Biochemist: The target is a phage tail assembly protein from Gammaproteobacteria: MSSIEVELQHPISIDGAQVKILRLRRPKVRDMLGVEQGARSDAEKEIQLFANLCEVTPEQLLDLDMADYAKLQKAYQDFLS

The starting binder is this nanobody: EVQLVESGGGLVQAGGSLRLFCAASGFNVGDKAMAWLRQAPGKRREWVALISVFGILRYADSVKDRFTISRDNAKNTVSLQMNSLKPEDTAIYFCARLFLGLVTLWGQGTQVTVSS

Co-folded model of the target and the binder:
């Protein structure tokens, strides 16, 4: 399974530990089906998808600086191209 | 009916500017990731510019600092301002709606031709 490491300019705390790197795994069809549940907006579905791919909670991902979140979007886009 | 309609294409001299418009119907552009792609003759369609659901802007390296994507939620449109145009920018430009990085709706395209 391929993944992309994303180095955070602004580290976050996960379960008391400082996290400086998130690993975004290559998305599969199963990942897309897993986020189609409920009446959630596209933004909320994207957050859930990235949380699943990084193996963190959506709440933990919400603590990211927007510049670092943009790096996750870039990594995700690169997997789909 | 759900659709995207591009306009604003045409012929322009190298170094000139052009602004493309994409009118959406049947959904709100502010709720979706939106993109511009282009296809030159004999080439594969390539992404040009994207605005994410969070308003994050991304550009292909070939157009960075020359093109600007923007969104007008009141008019339900997405625009592409193209400055310092080069003959290599000649292509059919397509507006697209995205869901999690995948295109879910294409426009019909508008031709942009840049002459030397």
């Amino acid at each position: 399974m391929s993944s992309i490491e994303v180095e955070l300019q602004h580290p976050i705390s996960i379960d008391g530990a400082q996290v400086k790197i998130l690993r975004l795994r290559r998305p599969k069809v199963r990942d897309m089906l897993g986020v189609e549940q409920g009446a959630r907006s596209d933004a909320e579905k994207e957050i859930q998808l990235f949380a699943n791919l990084c193996e963190v909670t959506p709440e933990q991902l919400l603590d990211l600086d927007m510049a670092d979140y943009a790096k996750l979007q870039k990594a995700y886009q690169d997997f789909l191209s | 009916e759900v659709q995207l309609v591009e306009s604003g294409g045409g012929l322009v001299q190298a170094g000139g500017s052009l602004r493309l418009f994409c009118a959406a119907s049947g959904f709100n552009v502010g709720d979706k990731a939106m993109a511009w792609l282009r296809q030159a003759p004999g080439k594969r369609r390539e992404w040009v510019a994207l605005i994410s659901v969070f308003g994050i802007l991304r550009y292909a390296d070939s157009v960075k600092d020359r093109f600007t994507i923007s969104r007008d939620n009141a008019k339900n449109t997405v625009s592409l301002q193209m400055n310092s145009l080069k003959p290599e920018d000649t292509a059919i430009y397509f507006c697209a709606r995205l869901f999690l990085g995948l295109v879910t709706l294409w426009g019909q395209g508008t031709q942009v031709t840049v002459s030397s």

Structural biologist: All structures and binding changes here are computed predictions, not measurements.

Biochemist: Numbering each chain sequentially, the first mutant is F54Y. The binder's Phe54, in CDR2, rests against target Ala43, Ile47, Met66 and Tyr69. What does adding a hydroxyl do?

Structural biologist: It is predicted to diminish binding sharply, so the starting design remains the incumbent. No reliable binding arrangement emerges. This largely nonpolar patch may lack the room or a hydrogen-bonding partner for the hydroxyl.

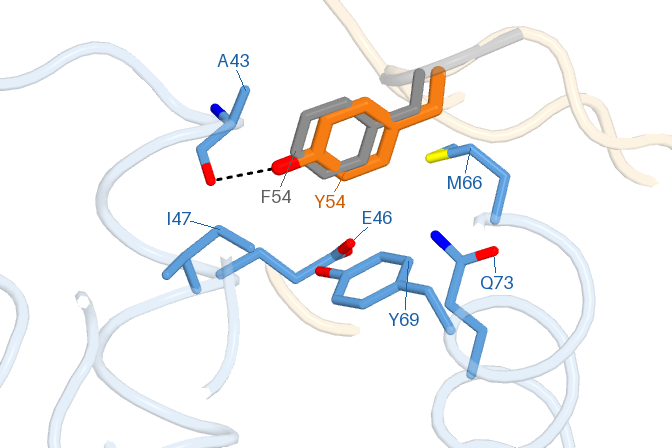
F54Y, with the old side chain gray, the new one orange, and target Ala43, Ile47, Met66 and Tyr69 blue. These views use one predicted model apiece and draw its polar contacts as dashes; the text counts only contacts that most of the models share.

Biochemist: And S52G? The binder's Ser52, also in CDR2, only grazes target Gln73.

Structural biologist: Predicted binding is essentially unchanged, and serine stays. Glycine makes no consistent contact, but there is apparently little to lose in this design.

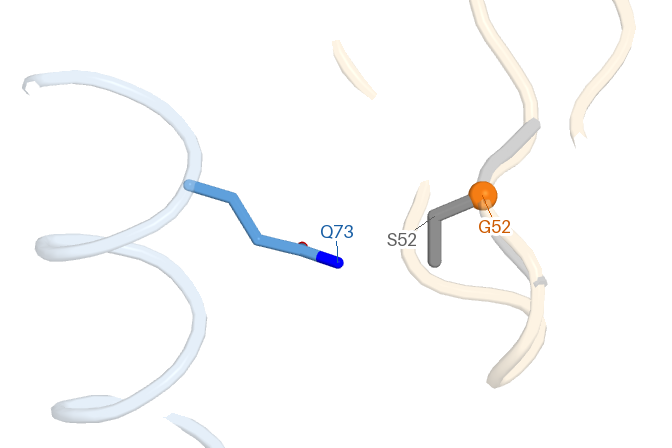
S52G beside target Gln73.

Biochemist: In CDR3, Gly101 brushes target Tyr76 and Leu80. What about G101Y?

Structural biologist: That mutation is predicted to boost binding and is carried forward. Tyr101 lies against target Gln73, Tyr76 and Gln77 and hydrogen-bonds to Gln73. The binder's Arg58 also reaches Gln73, while its Trp47 leaves Gln77. The ring probably covers helical surface that glycine leaves bare.

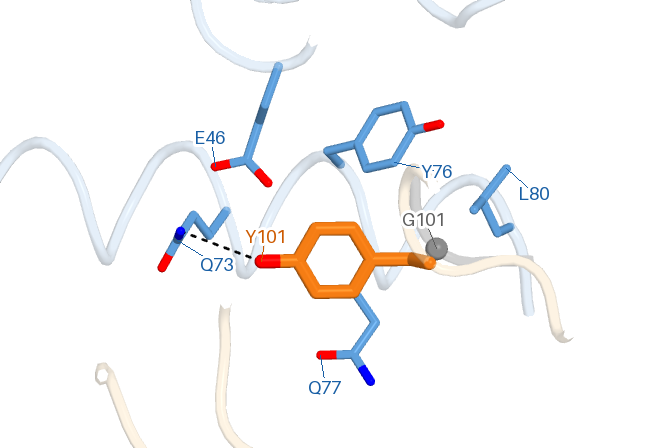
G101Y with target Gln73, Tyr76, Gln77 and Leu80.

Biochemist: The binder's Phe54 now touches target Ala43, Ile47 and Tyr69. How does F54I fare?

Structural biologist: A boost in binding is predicted, making this the incumbent. Ile54 itself touches only Tyr69 here, but binder Ser52 gains a hydrogen bond to target Gln73, and binder Val53 meets target Asp42. A smaller nonpolar side chain may let the loop settle closer.

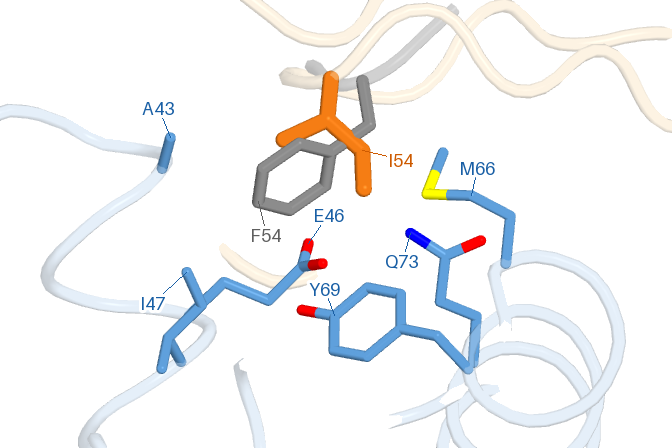
F54I among target Ala43, Ile47, Met66 and Tyr69.

Biochemist: What does S52G do in this background, with the binder's serine hydrogen-bonded to target Gln73?

Structural biologist: Here it is predicted to diminish binding, so Ser52 is retained. Glycine holds no lasting contact, and binder Tyr101 loses the hydrogen bond and packing it now has with target Glu46. The same mutation seems to become costly once the serine has a partner.

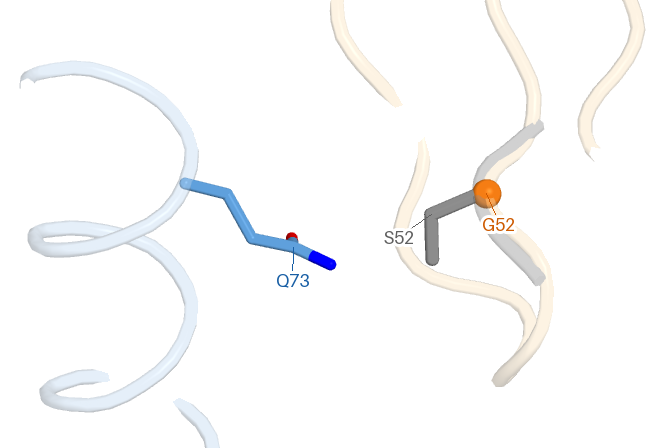
S52G near target Gln73.

Biochemist: Ile56, in CDR2, sits against target Met66 and Ala70. What happens with I56N?

Structural biologist: Asparagine is predicted to boost binding and joins the incumbent. It keeps Met66, gives up Ala70 and hydrogen-bonds to target Gln73. Binder Trp47, Val53 and Ile54 also pick up target Gln77, Glu46 and Ala43, respectively. An amide plausibly suits this border between nonpolar and polar surface.

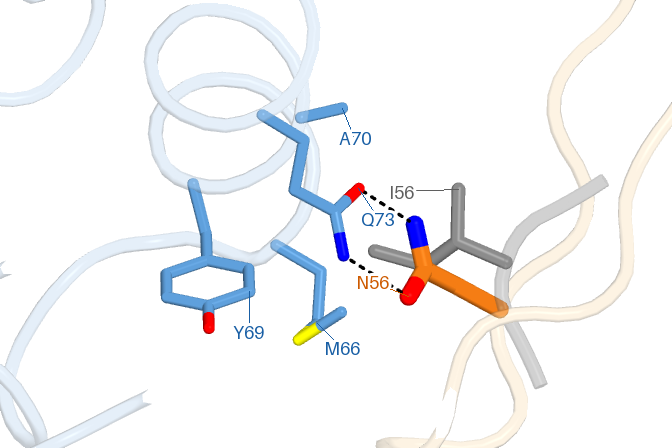
I56N with target Met66, Ala70 and Gln73.

Biochemist: The binder's Leu50 scarcely reaches target Gln77. What comes of L50Y?

Structural biologist: It is predicted to diminish binding greatly, and leucine stays. Tyrosine only skims target Gln73, and binder Arg58 loses its contact there. Those changes hardly explain so large a drop, though the ring might crowd neighboring binder residues.

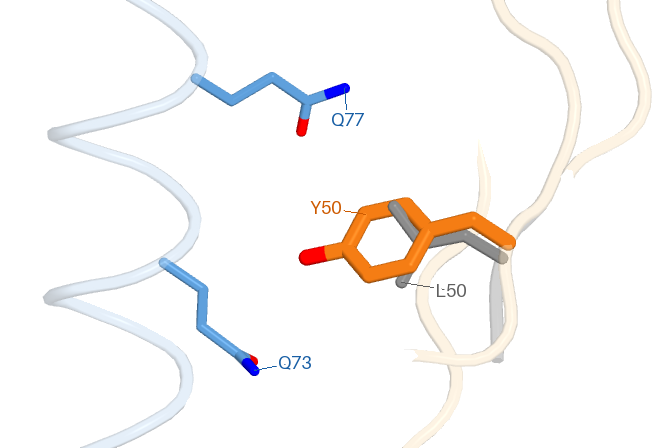
L50Y beside target Gln73 and Gln77.

Biochemist: Phe99, in CDR3, lies across target Glu36, Asp42 and Lys45. How about F99N?

Structural biologist: The prediction is severely diminished binding, with no dependable placement on the target, so Phe99 remains. Although those target residues are charged, their side chains have hydrocarbon portions, which a ring probably covers better than a short amide.

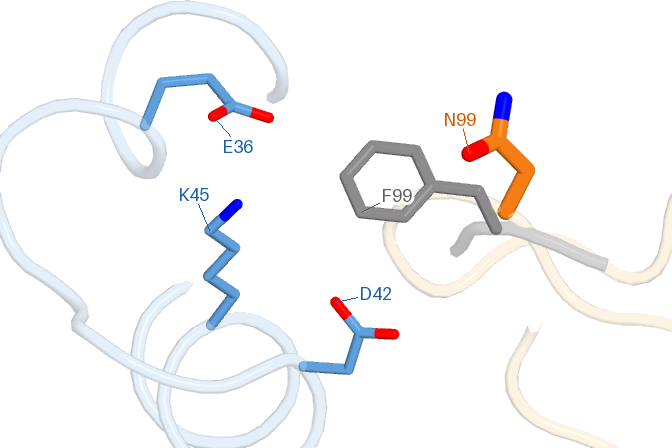
F99N with target Glu36, Asp42 and Lys45.

Biochemist: The binder's Tyr101 contacts target Glu46, Gln73, Tyr76 and Gln77, hydrogen-bonding to Glu46 and Gln73. What does Y101S do?

Structural biologist: It is predicted to diminish binding drastically and is dropped. The complex cannot be modelled with confidence. Serine keeps a hydroxyl, but presumably has neither the reach nor the packing surface of tyrosine.

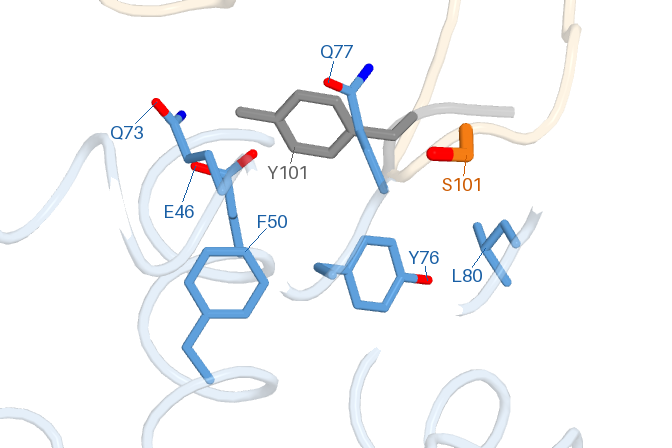
Y101S among target Glu46, Gln73, Tyr76 and Gln77.

Biochemist: And F99L, replacing the binder's ring against target Glu36, Asp42 and Lys45?

Structural biologist: Predicted binding holds about level, so the incumbent stands. Leu99 touches only Asp42, and binder Ile54 loses target Ala43. Leucine may supply enough nonpolar bulk despite its smaller footprint.

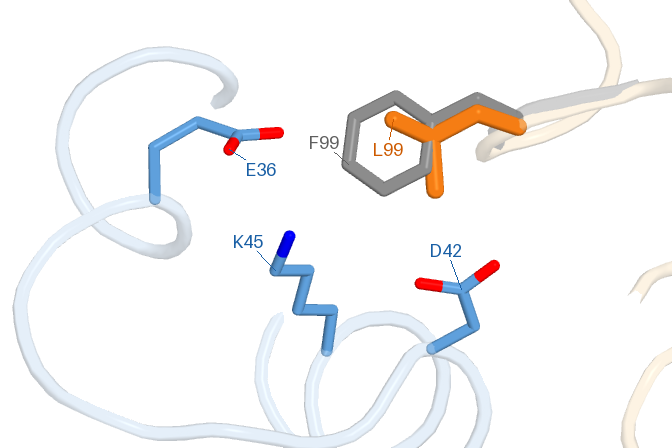
F99L beside target Glu36, Asp42 and Lys45.

Biochemist: Leu100, in CDR3, nestles among target Met32, Glu46 and Leu49, and a backbone hydrogen bond links it to target Tyr76. What about L100G?

Structural biologist: This mutation is predicted to diminish binding steeply, so leucine is kept. No convincing bound structure appears. Removing the side chain likely empties a hydrophobic recess and loosens the loop.

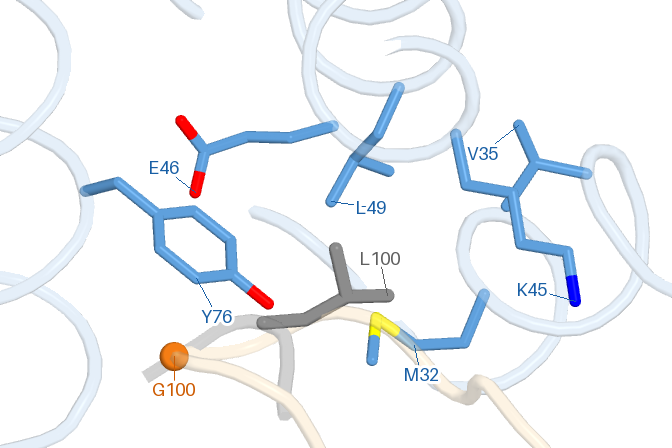
L100G with target Met32, Glu46, Leu49 and Tyr76.

Biochemist: Y101G restores the binder's original glycine where tyrosine meets target Glu46, Gln73, Tyr76 and Gln77. What follows?

Structural biologist: Greatly diminished binding is predicted, and Tyr101 stays. Glycine makes only glancing contact with target Tyr76 and Leu80. Binder Ile54 also loses target Ala43 and Ile47, and binder Arg58 loses Gln73, suggesting that the tyrosine helps seat CDR2 as well.

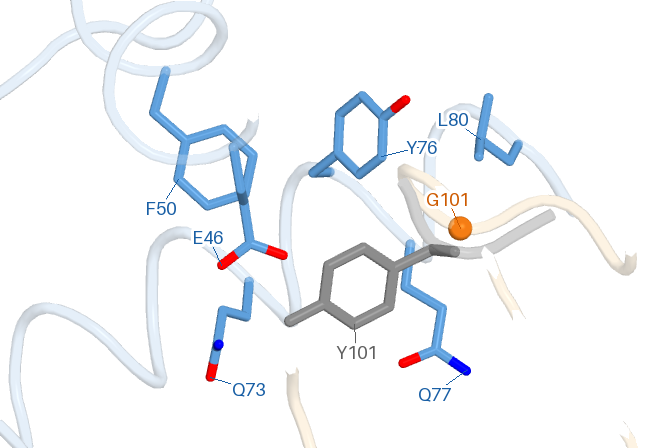
Y101G among target Glu46, Gln73, Tyr76, Gln77 and Leu80.

Biochemist: Arg58, in CDR2, leans on target Gln73 and Lys74 and hydrogen-bonds to Gln77. How does R58Q compare?

Structural biologist: It is predicted to boost binding, and this mutant becomes the incumbent. Gln58 keeps the bond to Gln77 but sheds the packing, and binder Trp47 loses Gln77. The likely benefit is removing a positive charge near the target's positive Lys74 while preserving the hydrogen bond.

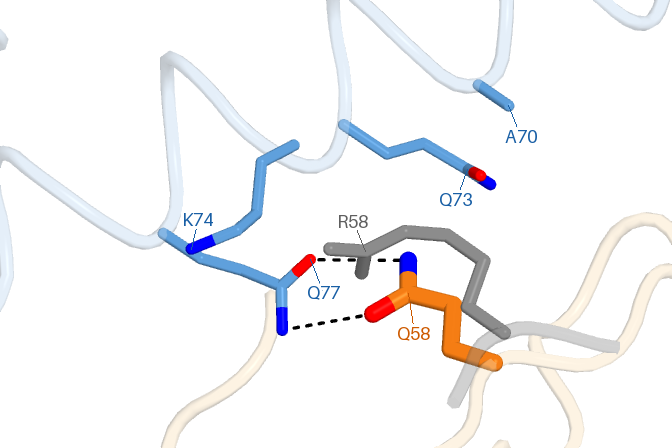
R58Q with target Gln73, Lys74 and Gln77.

Biochemist: What about L100W, at the binder position surrounded by target Met32, Glu46 and Leu49?

Structural biologist: Tryptophan is predicted to diminish binding severely and is not adopted. There is no trustworthy bound structure to inspect, but the indole is probably too large for the space leucine fills.

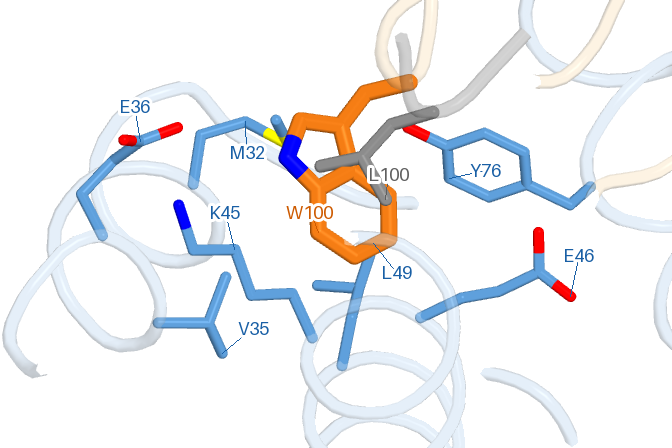
L100W among target Met32, Glu46, Leu49 and Tyr76.

Biochemist: F99R puts a positive charge where the binder's phenylalanine touches target Glu36, Asp42 and Lys45. What is the result?

Structural biologist: Diminished binding is predicted, leaving the incumbent in place. Arg99 forms a salt bridge with Glu36 but loses the ring's packing. Binder Gln58 gains a hydrogen bond to target Gln73, and binder Leu100 reaches Lys45. These additions apparently cannot replace the nonpolar coverage.

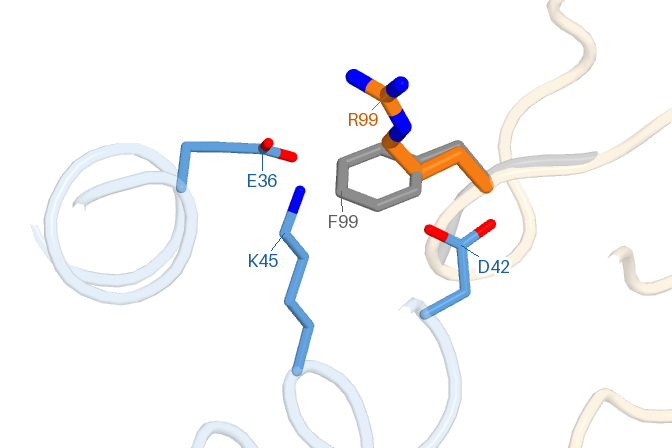
F99R with target Glu36, Asp42 and Lys45.

Biochemist: With Gln58 in the binder, and Phe99 still against target Glu36, Asp42 and Lys45, how does F99L fare?

Structural biologist: Again, predicted binding barely moves, and phenylalanine stays. Leu99 retains only Asp42, while neighboring Leu100 picks up Lys45. Hydrophobic bulk seems to matter more here than aromaticity.

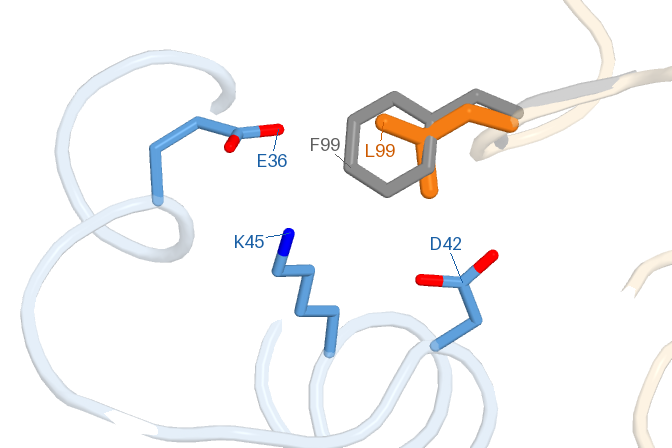
F99L near target Glu36, Asp42 and Lys45.

Biochemist: And L100V? The binder's leucine still contacts target Met32, Glu46 and Leu49, with the backbone bond to Tyr76.

Structural biologist: Valine is predicted to diminish binding, so Leu100 remains. Val100 touches Met32, Leu49 and Tyr76 but loses Glu46 and the backbone bond, while binder Phe99 gains Met32. The shorter, beta-branched side chain probably fills the recess less well.

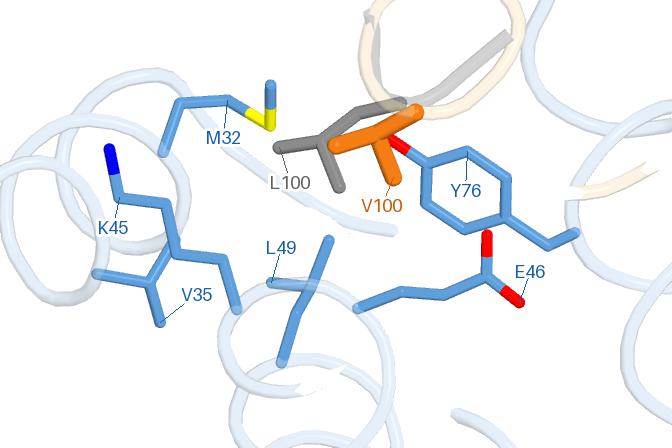
L100V with target Met32, Glu46, Leu49 and Tyr76.

Biochemist: Which design comes out best overall?

Structural biologist: The one carrying F54I/I56N/R58Q/G101Y, a combination predicted to boost binding greatly over the start, with a confidently modelled interface. Its sequence is: EVQLVESGGGLVQAGGSLRLFCAASGFNVGDKAMAWLRQAPGKRREWVALISVIGNLQYADSVKDRFTISRDNAKNTVSLQMNSLKPEDTAIYFCARLFLYLVTLWGQGTQVTVSS

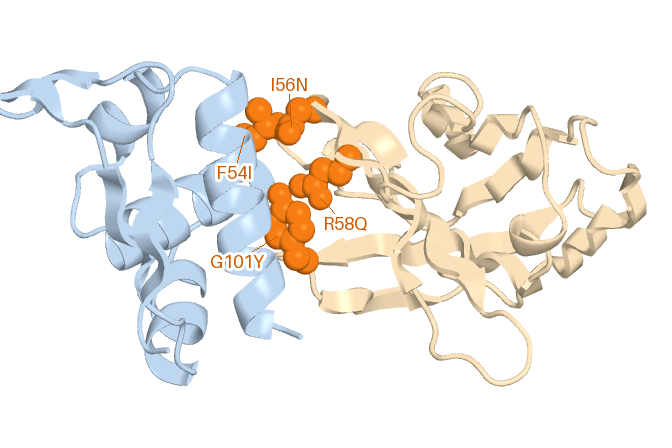
The whole final complex, with the target pale blue, the binder pale orange and the side chains that differ from the start as orange spheres.

Biochemist: So what does this target want from a binder?

Structural biologist: The predictions favor a CDR3 that lays well-fitted side chains against the target's helices. Position 99 needs nonpolar bulk, phenylalanine or leucine, near target Asp42. Position 100 prefers leucine, against target Met32, Glu46 and Leu49. Tyrosine at 101 both covers target Tyr76 and Gln77 and hydrogen-bonds to Glu46 and Gln73.

In CDR2, they favor a compact hydrophobic residue such as isoleucine at 54, facing target Ala43, Ile47, Met66 and Tyr69. Around it belong neutral hydrogen-bonding groups: Ser52 and Asn56 for target Gln73, and Gln58 for target Gln77. The modelled interface also includes a salt bridge from binder Lys32 to target Asp42 and packing by binder Val53 and Leu102, though no mutant tests these.

The predictions argue against tyrosine at binder positions 50 and 54, asparagine or arginine at 99, shrinking or enlarging Leu100, and stripping the ring from Tyr101. They also disfavor removing Ser52 once it has a partner, and placing arginine at 58 beside the target's Lys74.